Client: A histidine on one of this target's helices sits ringed by all three loops of my nanobody. The target is a LuxR family regulatory protein from the Terrabacteria group.

Target: MTRTGADIRALPPGADASLDRLSPREREVAALVTLGLSDREISDRLVISRRTAESHVAHILAKLGFTSRVQVAAHMTRCLEGLPKR

Starting nanobody: QVQLVESGGGLAKPGGSLRLSCVATGTIGSIDLAGWYRQAPGKDRELVAEIYSDGSIDYADSVKGRFTISRDDAKNAVYLQMSDLKSEDTAVYYCNIMVENRNSAGRRFDQYWGQGTRVTVSS

This is the structural model for those sequences.
């Protein structure tokens, strides 16, 4: 698990209003999108079908109001930057 | 044209129960993901529960054990059984569905929202 992926999955409830719309499964997928993984790489990592990985990414895009994976990555990174440091 | 018709909201006392229903009408494809969201006064809309086409379910921590989501694909319907209601459950509840369609660009998902149904929990 890379640092960015682990940080996104650990975001507390209410850290950003948009995150309250994502399920835990969707937050996990969003973290992998932020790391630059393709749908195939996500499917391999999570041991799910490519079709299922595609559906998760599409659901995340729709829930966040985005049209591209880059927008998801930028948004999630921004949520991390808003967290207090340890 | 797809329309979502929500019903079942209303006034309840703490500890009470309500059942929300959402029926999609019009010509739709397959419902891939269906869920309930809520928005309390002064807050952003939050996920309450969602159910995938494969039957898997996710709940918000605040409602686990008290709420149950279900779907009936033959009726294009989504339900939320709410039990052990608390004052913090007071909100407008919105049905959301994501329908999978195909076009020349491949797989496409269309998102639809209901108008909302108010749930008020007070003594």
């Amino acid at each position: 698990m890379t640092r960015t992926g682990a940080d996104i999955r650990a975001l507390p409830p209410g850290a950003d209003a948009s995150l309250d719309r994502l399920s835990p499964r969707e937050r996990e997928v969003a973290a992998l999108v932020t790391l630059g993984l393709s749908d195939r790489e996500i499917s391999d990592r999570l041991v799910i079908s490519r079709r299922t990985a595609e559906s998760h990414v599409a659901h995340i895009l729709a829930k966040l109001g985005f049209t591209s994976r880059v927008q998801v990555a930028a948004h999630m990174t921004r949520c991390l930057e808003g967290l207090p440091k340890r | 044209q797809v329309q979502l018709v929500e019903s079942g909201g209303g006034l309840a006392k703490p500890g009470g129960s309500l059942r929300l229903s959402c029926v999609a009408t019009g010509t739709i494809g397959s419902i891939d993901l269906a869920g309930w969201y809520r928005q309390a006064p002064g807050k952003d809309r939050e996920l309450v529960a969602e159910i995938y086409s494969d039957g898997s379910i996710d709940y918000a921590d605040s409602v686990k054990g008290r709420f149950t989501i279900s779907r009936d694909d033959a009726k294009n319907a989504v339900y939320l059984q709410m039990s052990d209601l608390k004052s913090e459950d007071t909100a407008v509840y919105y049905c959301n569905i994501m329908v999978e369609n195909r076009n020349s660009a491949g797989r496409r998902f269309d998102q639809y929202w209901g108008q909302g149904t108010r749930v008020t929990v007070s003594s």

Consultant: That is target H59, contacted by the binder's D32 and L33 in CDR1, Y52 in CDR2, and M98 and F109 in CDR3. Numbering runs sequentially along each chain, without an antibody scheme. Every structure and effect here comes from a computed prediction of the interface, not a measurement.

Client: How would you categorise the first round, D58E/M98F?

Consultant: Affinity-enhancing, by prediction, so it becomes the parent. F98 lies against target H59, A62 and K63 as methionine did, and its rigid ring may fill that patch better. In CDR2, the longer E58 gives up a hydrogen bond to target S23 but reaches R25. Either substitution could be responsible.

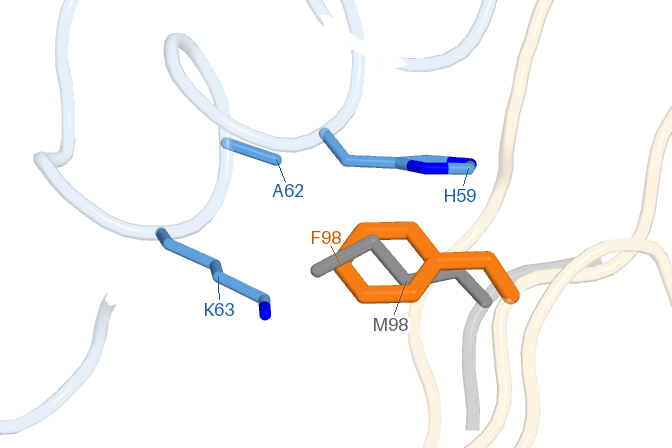
M98F beside target H59, A62 and K63, with the old side chain gray, the new one orange and target residues blue. Throughout, dashed lines are the polar contacts of just the one model drawn; some don't hold up in repeat predictions, and the text doesn't count them.

Client: For L33S/E50H, which way does binding move?

Consultant: Neither way, in the prediction, so the parent stays. S33 hydrogen-bonds to target H59 where leucine rested against it. In CDR2, H50 loses glutamate's hydrogen bond to target S23 and salt bridge with K63, but also removes a negative charge near target E26. These effects may cancel.

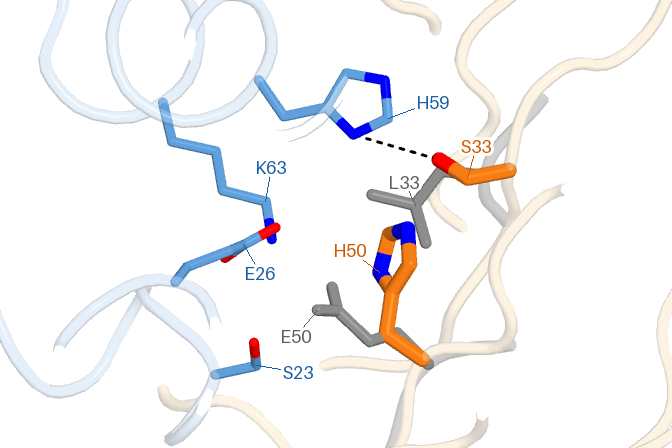
L33S/E50H with target S23, E26, H59 and K63.

Client: Should D32S go into affinity maturation?

Consultant: Yes; it is predicted to boost binding and is carried forward. Serine keeps the hydrogen bond to target H59 with a smaller, uncharged group. Elsewhere, binder E58 gains a salt bridge with target R9, and Y52 trades a hydrogen bond to target H56 for one to S23. The benefit may come from this resettling.

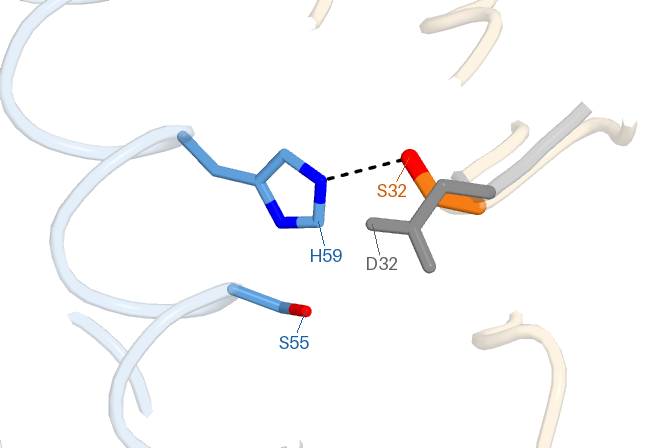
D32S with target S55 and H59.

Client: Would you expect Y52M/E58I to destabilise the complex?

Consultant: Yes, severe destabilisation is predicted. Y52 hydrogen-bonded to target S23 and E26, and E58 paired with target R9; neither hydrophobic replacement can do the same. The binder docks differently, with M52 against target Q71 and I58 lacking any lasting contact. The parent stays.

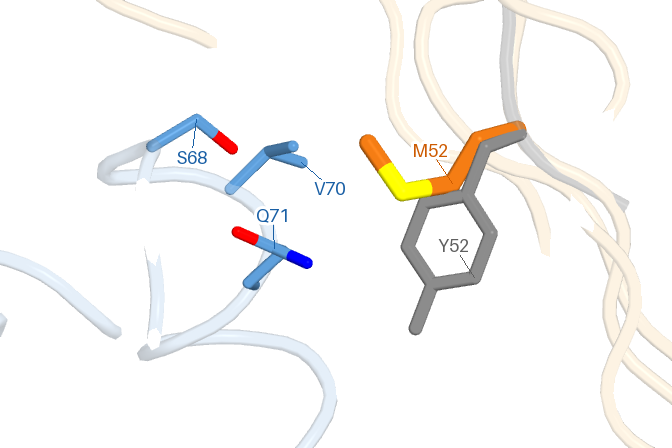
Y52M near target S68, V70 and Q71, with the parent overlaid on the variant's pose.

Client: Which category does D110N fall into?

Consultant: Affinity-neutral, as modelled, and it is not kept. This CDR3 position makes no consistent contact with the target as either aspartate or asparagine, which probably explains why removing its charge matters so little.

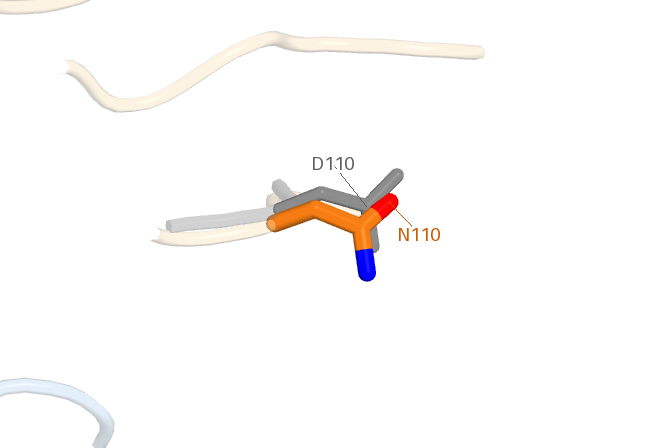
D110N, with no target residue near enough to draw.

Client: In which direction does G29S/Y52L take binding?

Consultant: Upward: predicted binding improves, making this the parent. L52 still rests against target H56 but gives up tyrosine's hydrogen bonds to S23 and E26, which suggests those bonds are dispensable. Binder position 29, in CDR1, has no stable contact before or after. The contacts do not explain the gain, and neither substitution can take sole credit.

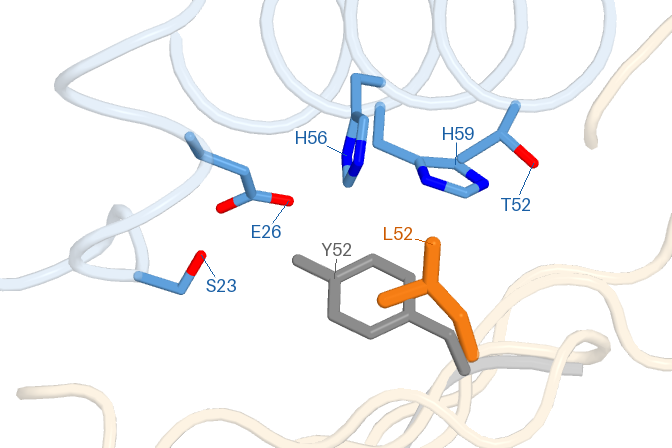
Y52L with target S23, E26, T52, H56 and H59.

Client: Does Y59F/F98Y belong in affinity maturation?

Consultant: No; it is predicted to undermine binding badly. Binder position 59, in CDR2, only grazes target P24 with either ring. Y98 keeps target A62 but loses H59 and K63, while binder R107, in CDR3, loses contacts with target R51. The added hydroxyl may fit poorly where phenylalanine sat, though this round does not isolate it.

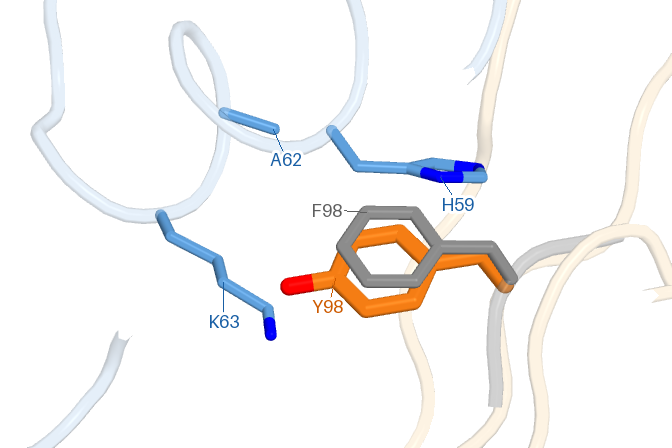
F98Y with target H59, A62 and K63.

Client: Would F98R on its own destabilise the complex?

Consultant: Yes, the complex is expected to be far less stable. No reliable binding arrangement emerges, so new contacts cannot be described. Plausibly, arginine sacrifices the ring's fit against target H59, A62 and K63 while bringing a positive charge near that lysine.

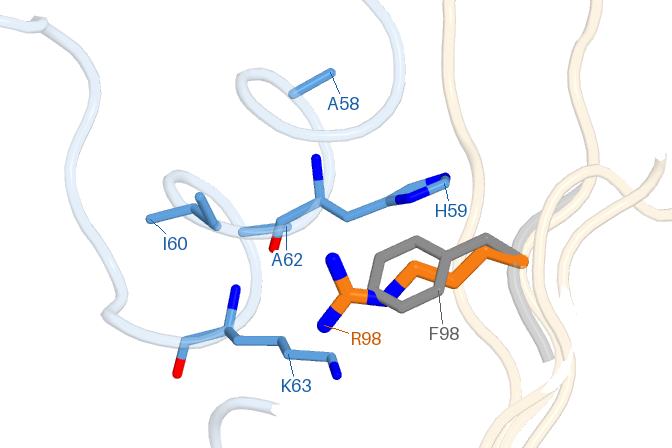
F98R overlaid on the parent's pose, with target A58, H59, I60, A62 and K63.

Client: How would you classify E58N/F98W?

Consultant: Strongly affinity-reducing, by prediction. The binder shifts to another surface, where W98 lies against target V70, A73, A74 and T77, and N58 just brushes Q71. Tryptophan may be too large for the patch around target H59, and neutral asparagine cannot keep the salt bridge with target R9.

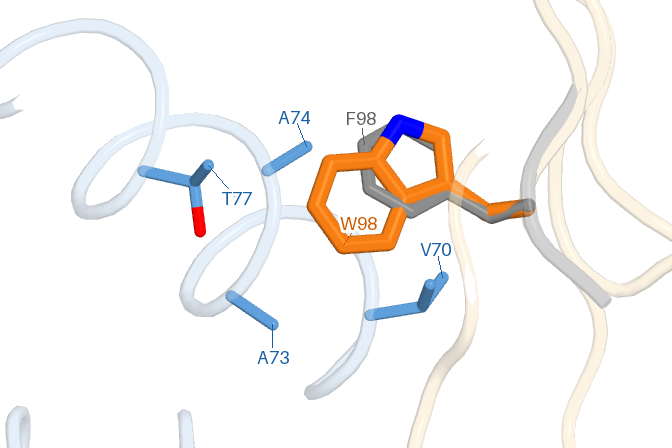
F98W near target V70, A73, A74 and T77, with the parent overlaid on the variant's pose.

Client: Which way does binding go with F109D?

Consultant: Downward: predicted binding deteriorates sharply. F109 covered target S55 and A58, whereas D109 meets target V70 in an altered pose. Those small helix residues probably offer a shelf for a broad nonpolar ring, where a carboxylate would shed water without finding a charged partner.

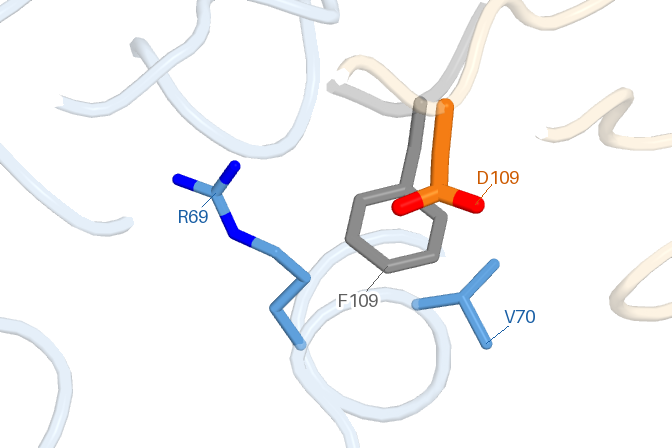
F109D near target R69 and V70, with the parent overlaid on the variant's pose.

Client: Should maturation take up E58D/F98L?

Consultant: No; it is predicted to weaken binding. The shorter D58 stays against target S23, P24 and R25 but loses the salt bridge to R9. L98 keeps target H59 without reaching A62 or K63, and binder E100, in CDR3, loses its salt bridge with target R51. Both replacements may simply lack reach.

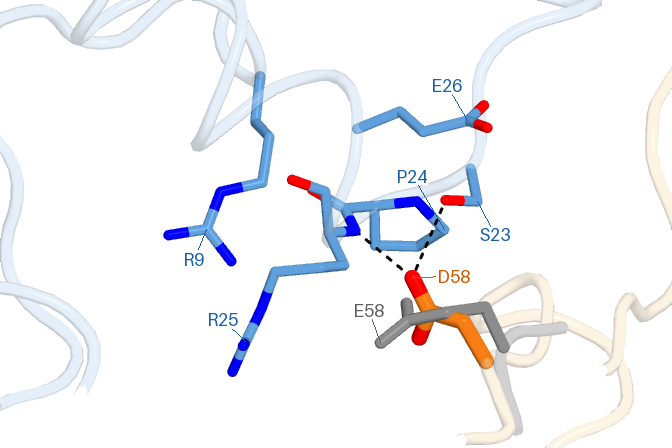
E58D with target R9, S23, P24, R25 and E26.

Client: Do you expect L52R/F98L to destabilise the complex?

Consultant: Yes, greatly, according to the prediction. R52 touches target H59 as well as H56, but L98 lacks phenylalanine's contact with target K63, and the bridge from E100 to target R51 is lost again. Arginine may sit poorly beside the histidines, although its effect cannot be separated from leucine's.

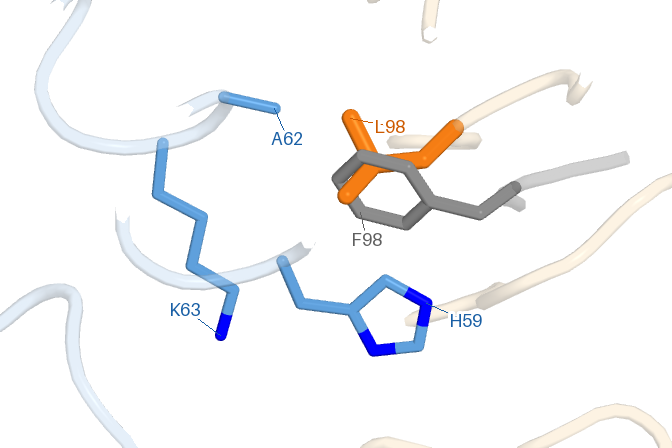
F98L with target H59, A62 and K63.

Client: What category fits S32L/Q111M?

Consultant: Affinity-reducing, as computed. The pose changes: L32 meets target V70, replacing serine's hydrogen bond to H59. In CDR3, Q111 only skimmed target A62, while M111 lies along A74, T77 and R78. The added hydrophobic groups may favor that other surface, but the new contacts bring no advantage.

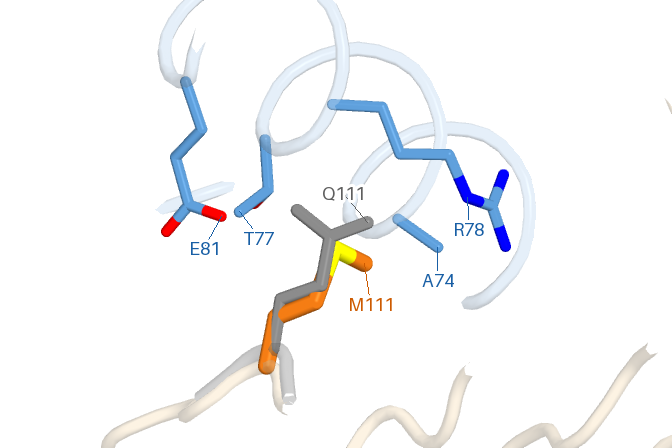
Q111M near target A74, T77, R78 and E81, with the parent overlaid on the variant's pose.

Client: For L33H/E100Q, what is the direction of any change?

Consultant: Steeply downward for predicted binding, with no dependable pose. In the parent, L33 leans on target H59 and E100 pairs with target R51. Histidine changes the shape and polarity of the first contact, and glutamine removes the charge behind the second; either could matter.

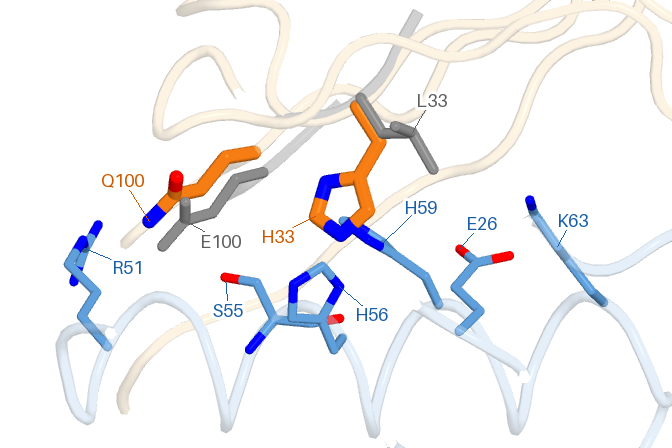
L33H/E100Q overlaid on the parent's pose, with target residues including R51, H56 and H59.

Client: Is L52G/F109E one to include in maturation?

Consultant: No; it is expected to undermine binding severely, and its placement is unresolved. Glycine has no side chain to set against target H56, and glutamate replaces the ring over target S55 and A58 with an acid. That echoes F109D, though glycine may also loosen CDR2.

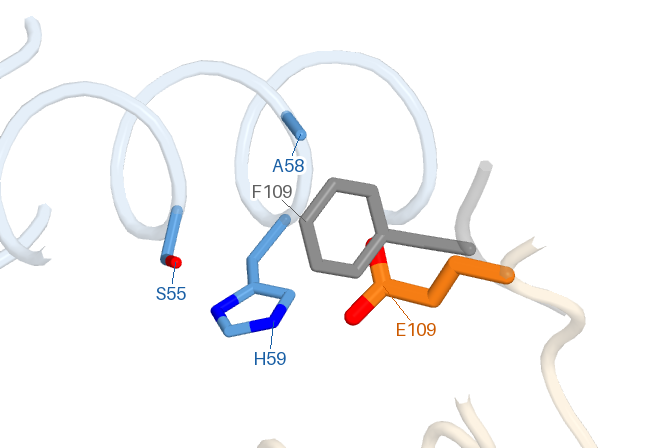
F109E overlaid on the parent's pose, with target S55, A58 and H59.

Client: Would L52W/E100R destabilise the complex?

Consultant: Yes, a large loss of stability is predicted, without a trustworthy pose. Judging from the parent, R100 would face target R51, turning attraction into repulsion, while tryptophan may crowd target H56. Both remain inferences.

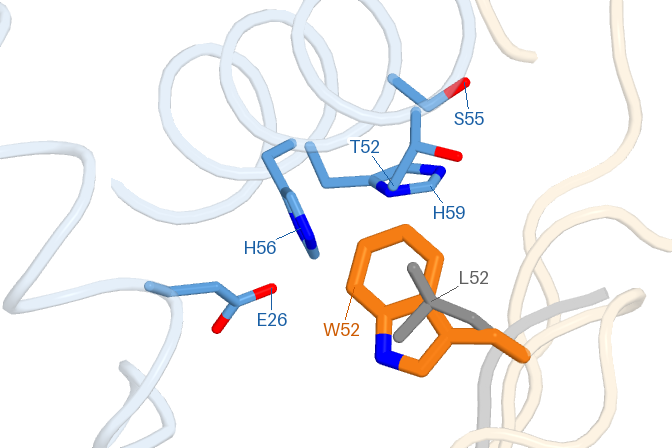
L52W with target E26, T52, S55, H56 and H59.

Client: How would you categorise L33N?

Consultant: Strongly affinity-reducing, by prediction. Replacing the leucine that lay against target H59 is enough to leave the binder without a credible placement. Polarity alone does not explain it, because serine was tolerated here alongside E50H in an earlier parent. Asparagine's shape or the different surroundings may be responsible.

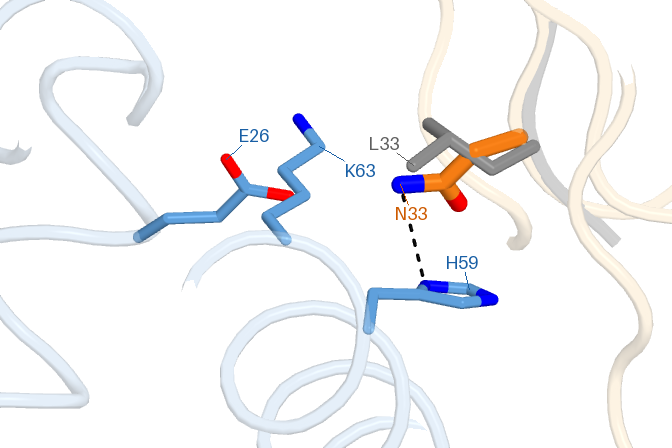
L33N with target E26, H59 and K63.

Client: Which design comes out best overall?

Consultant: The one carrying G29S/D32S/Y52L/D58E/M98F, the parent since round six. Its predicted binding is far better than the starting design's, with moderate confidence in the modelled interface.

Its sequence: QVQLVESGGGLAKPGGSLRLSCVATGTISSISLAGWYRQAPGKDRELVAEILSDGSIEYADSVKGRFTISRDDAKNAVYLQMSDLKSEDTAVYYCNIFVENRNSAGRRFDQYWGQGTRVTVSS

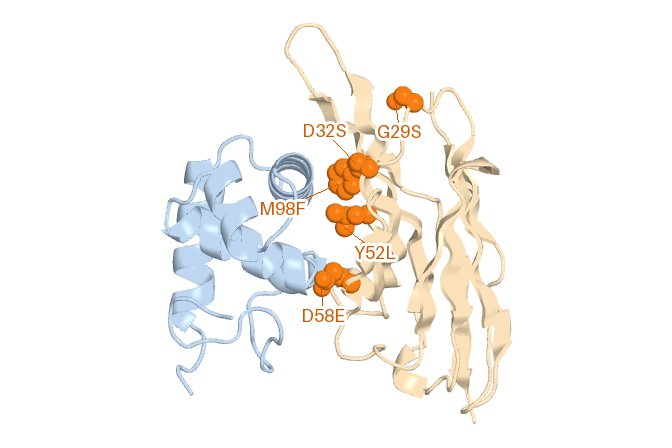
The whole final complex, with the target pale blue, the binder pale orange and side chains that differ from the start as orange spheres.

Client: So what does this target want from a binder?

Consultant: The predictions favor nonpolar side chains of the appropriate size along the helix bearing target H59. Binder F98 spans target H59, A62 and K63, and every variant replacing it fares worse, although only arginine appears alone. F109 covers target S55 and A58, L33 rests on target H59, and L52 meets target H56. At binder position 32, a small, neutral serine is favored over aspartate as the hydrogen-bond partner for H59.

Around that core, the favored design pairs charges: binder E58 with target R9, E100 with target R51, and R107 with target E54. Support for E58 and E100 comes only from paired substitutions, and R107 is never varied. Neither are the framework's Y37 and L47, which hydrogen-bond to the target backbone at R21 and D20. The bridge from binder E50 to target K63 appears negotiable, at least alongside L33S.

In the binder, the predictions argue most directly against arginine at 98, an acid at 109 and asparagine at 33. Less directly, they discourage enlarging or shrinking F98, putting leucine at 32, and removing the negative charge at 58 or 100.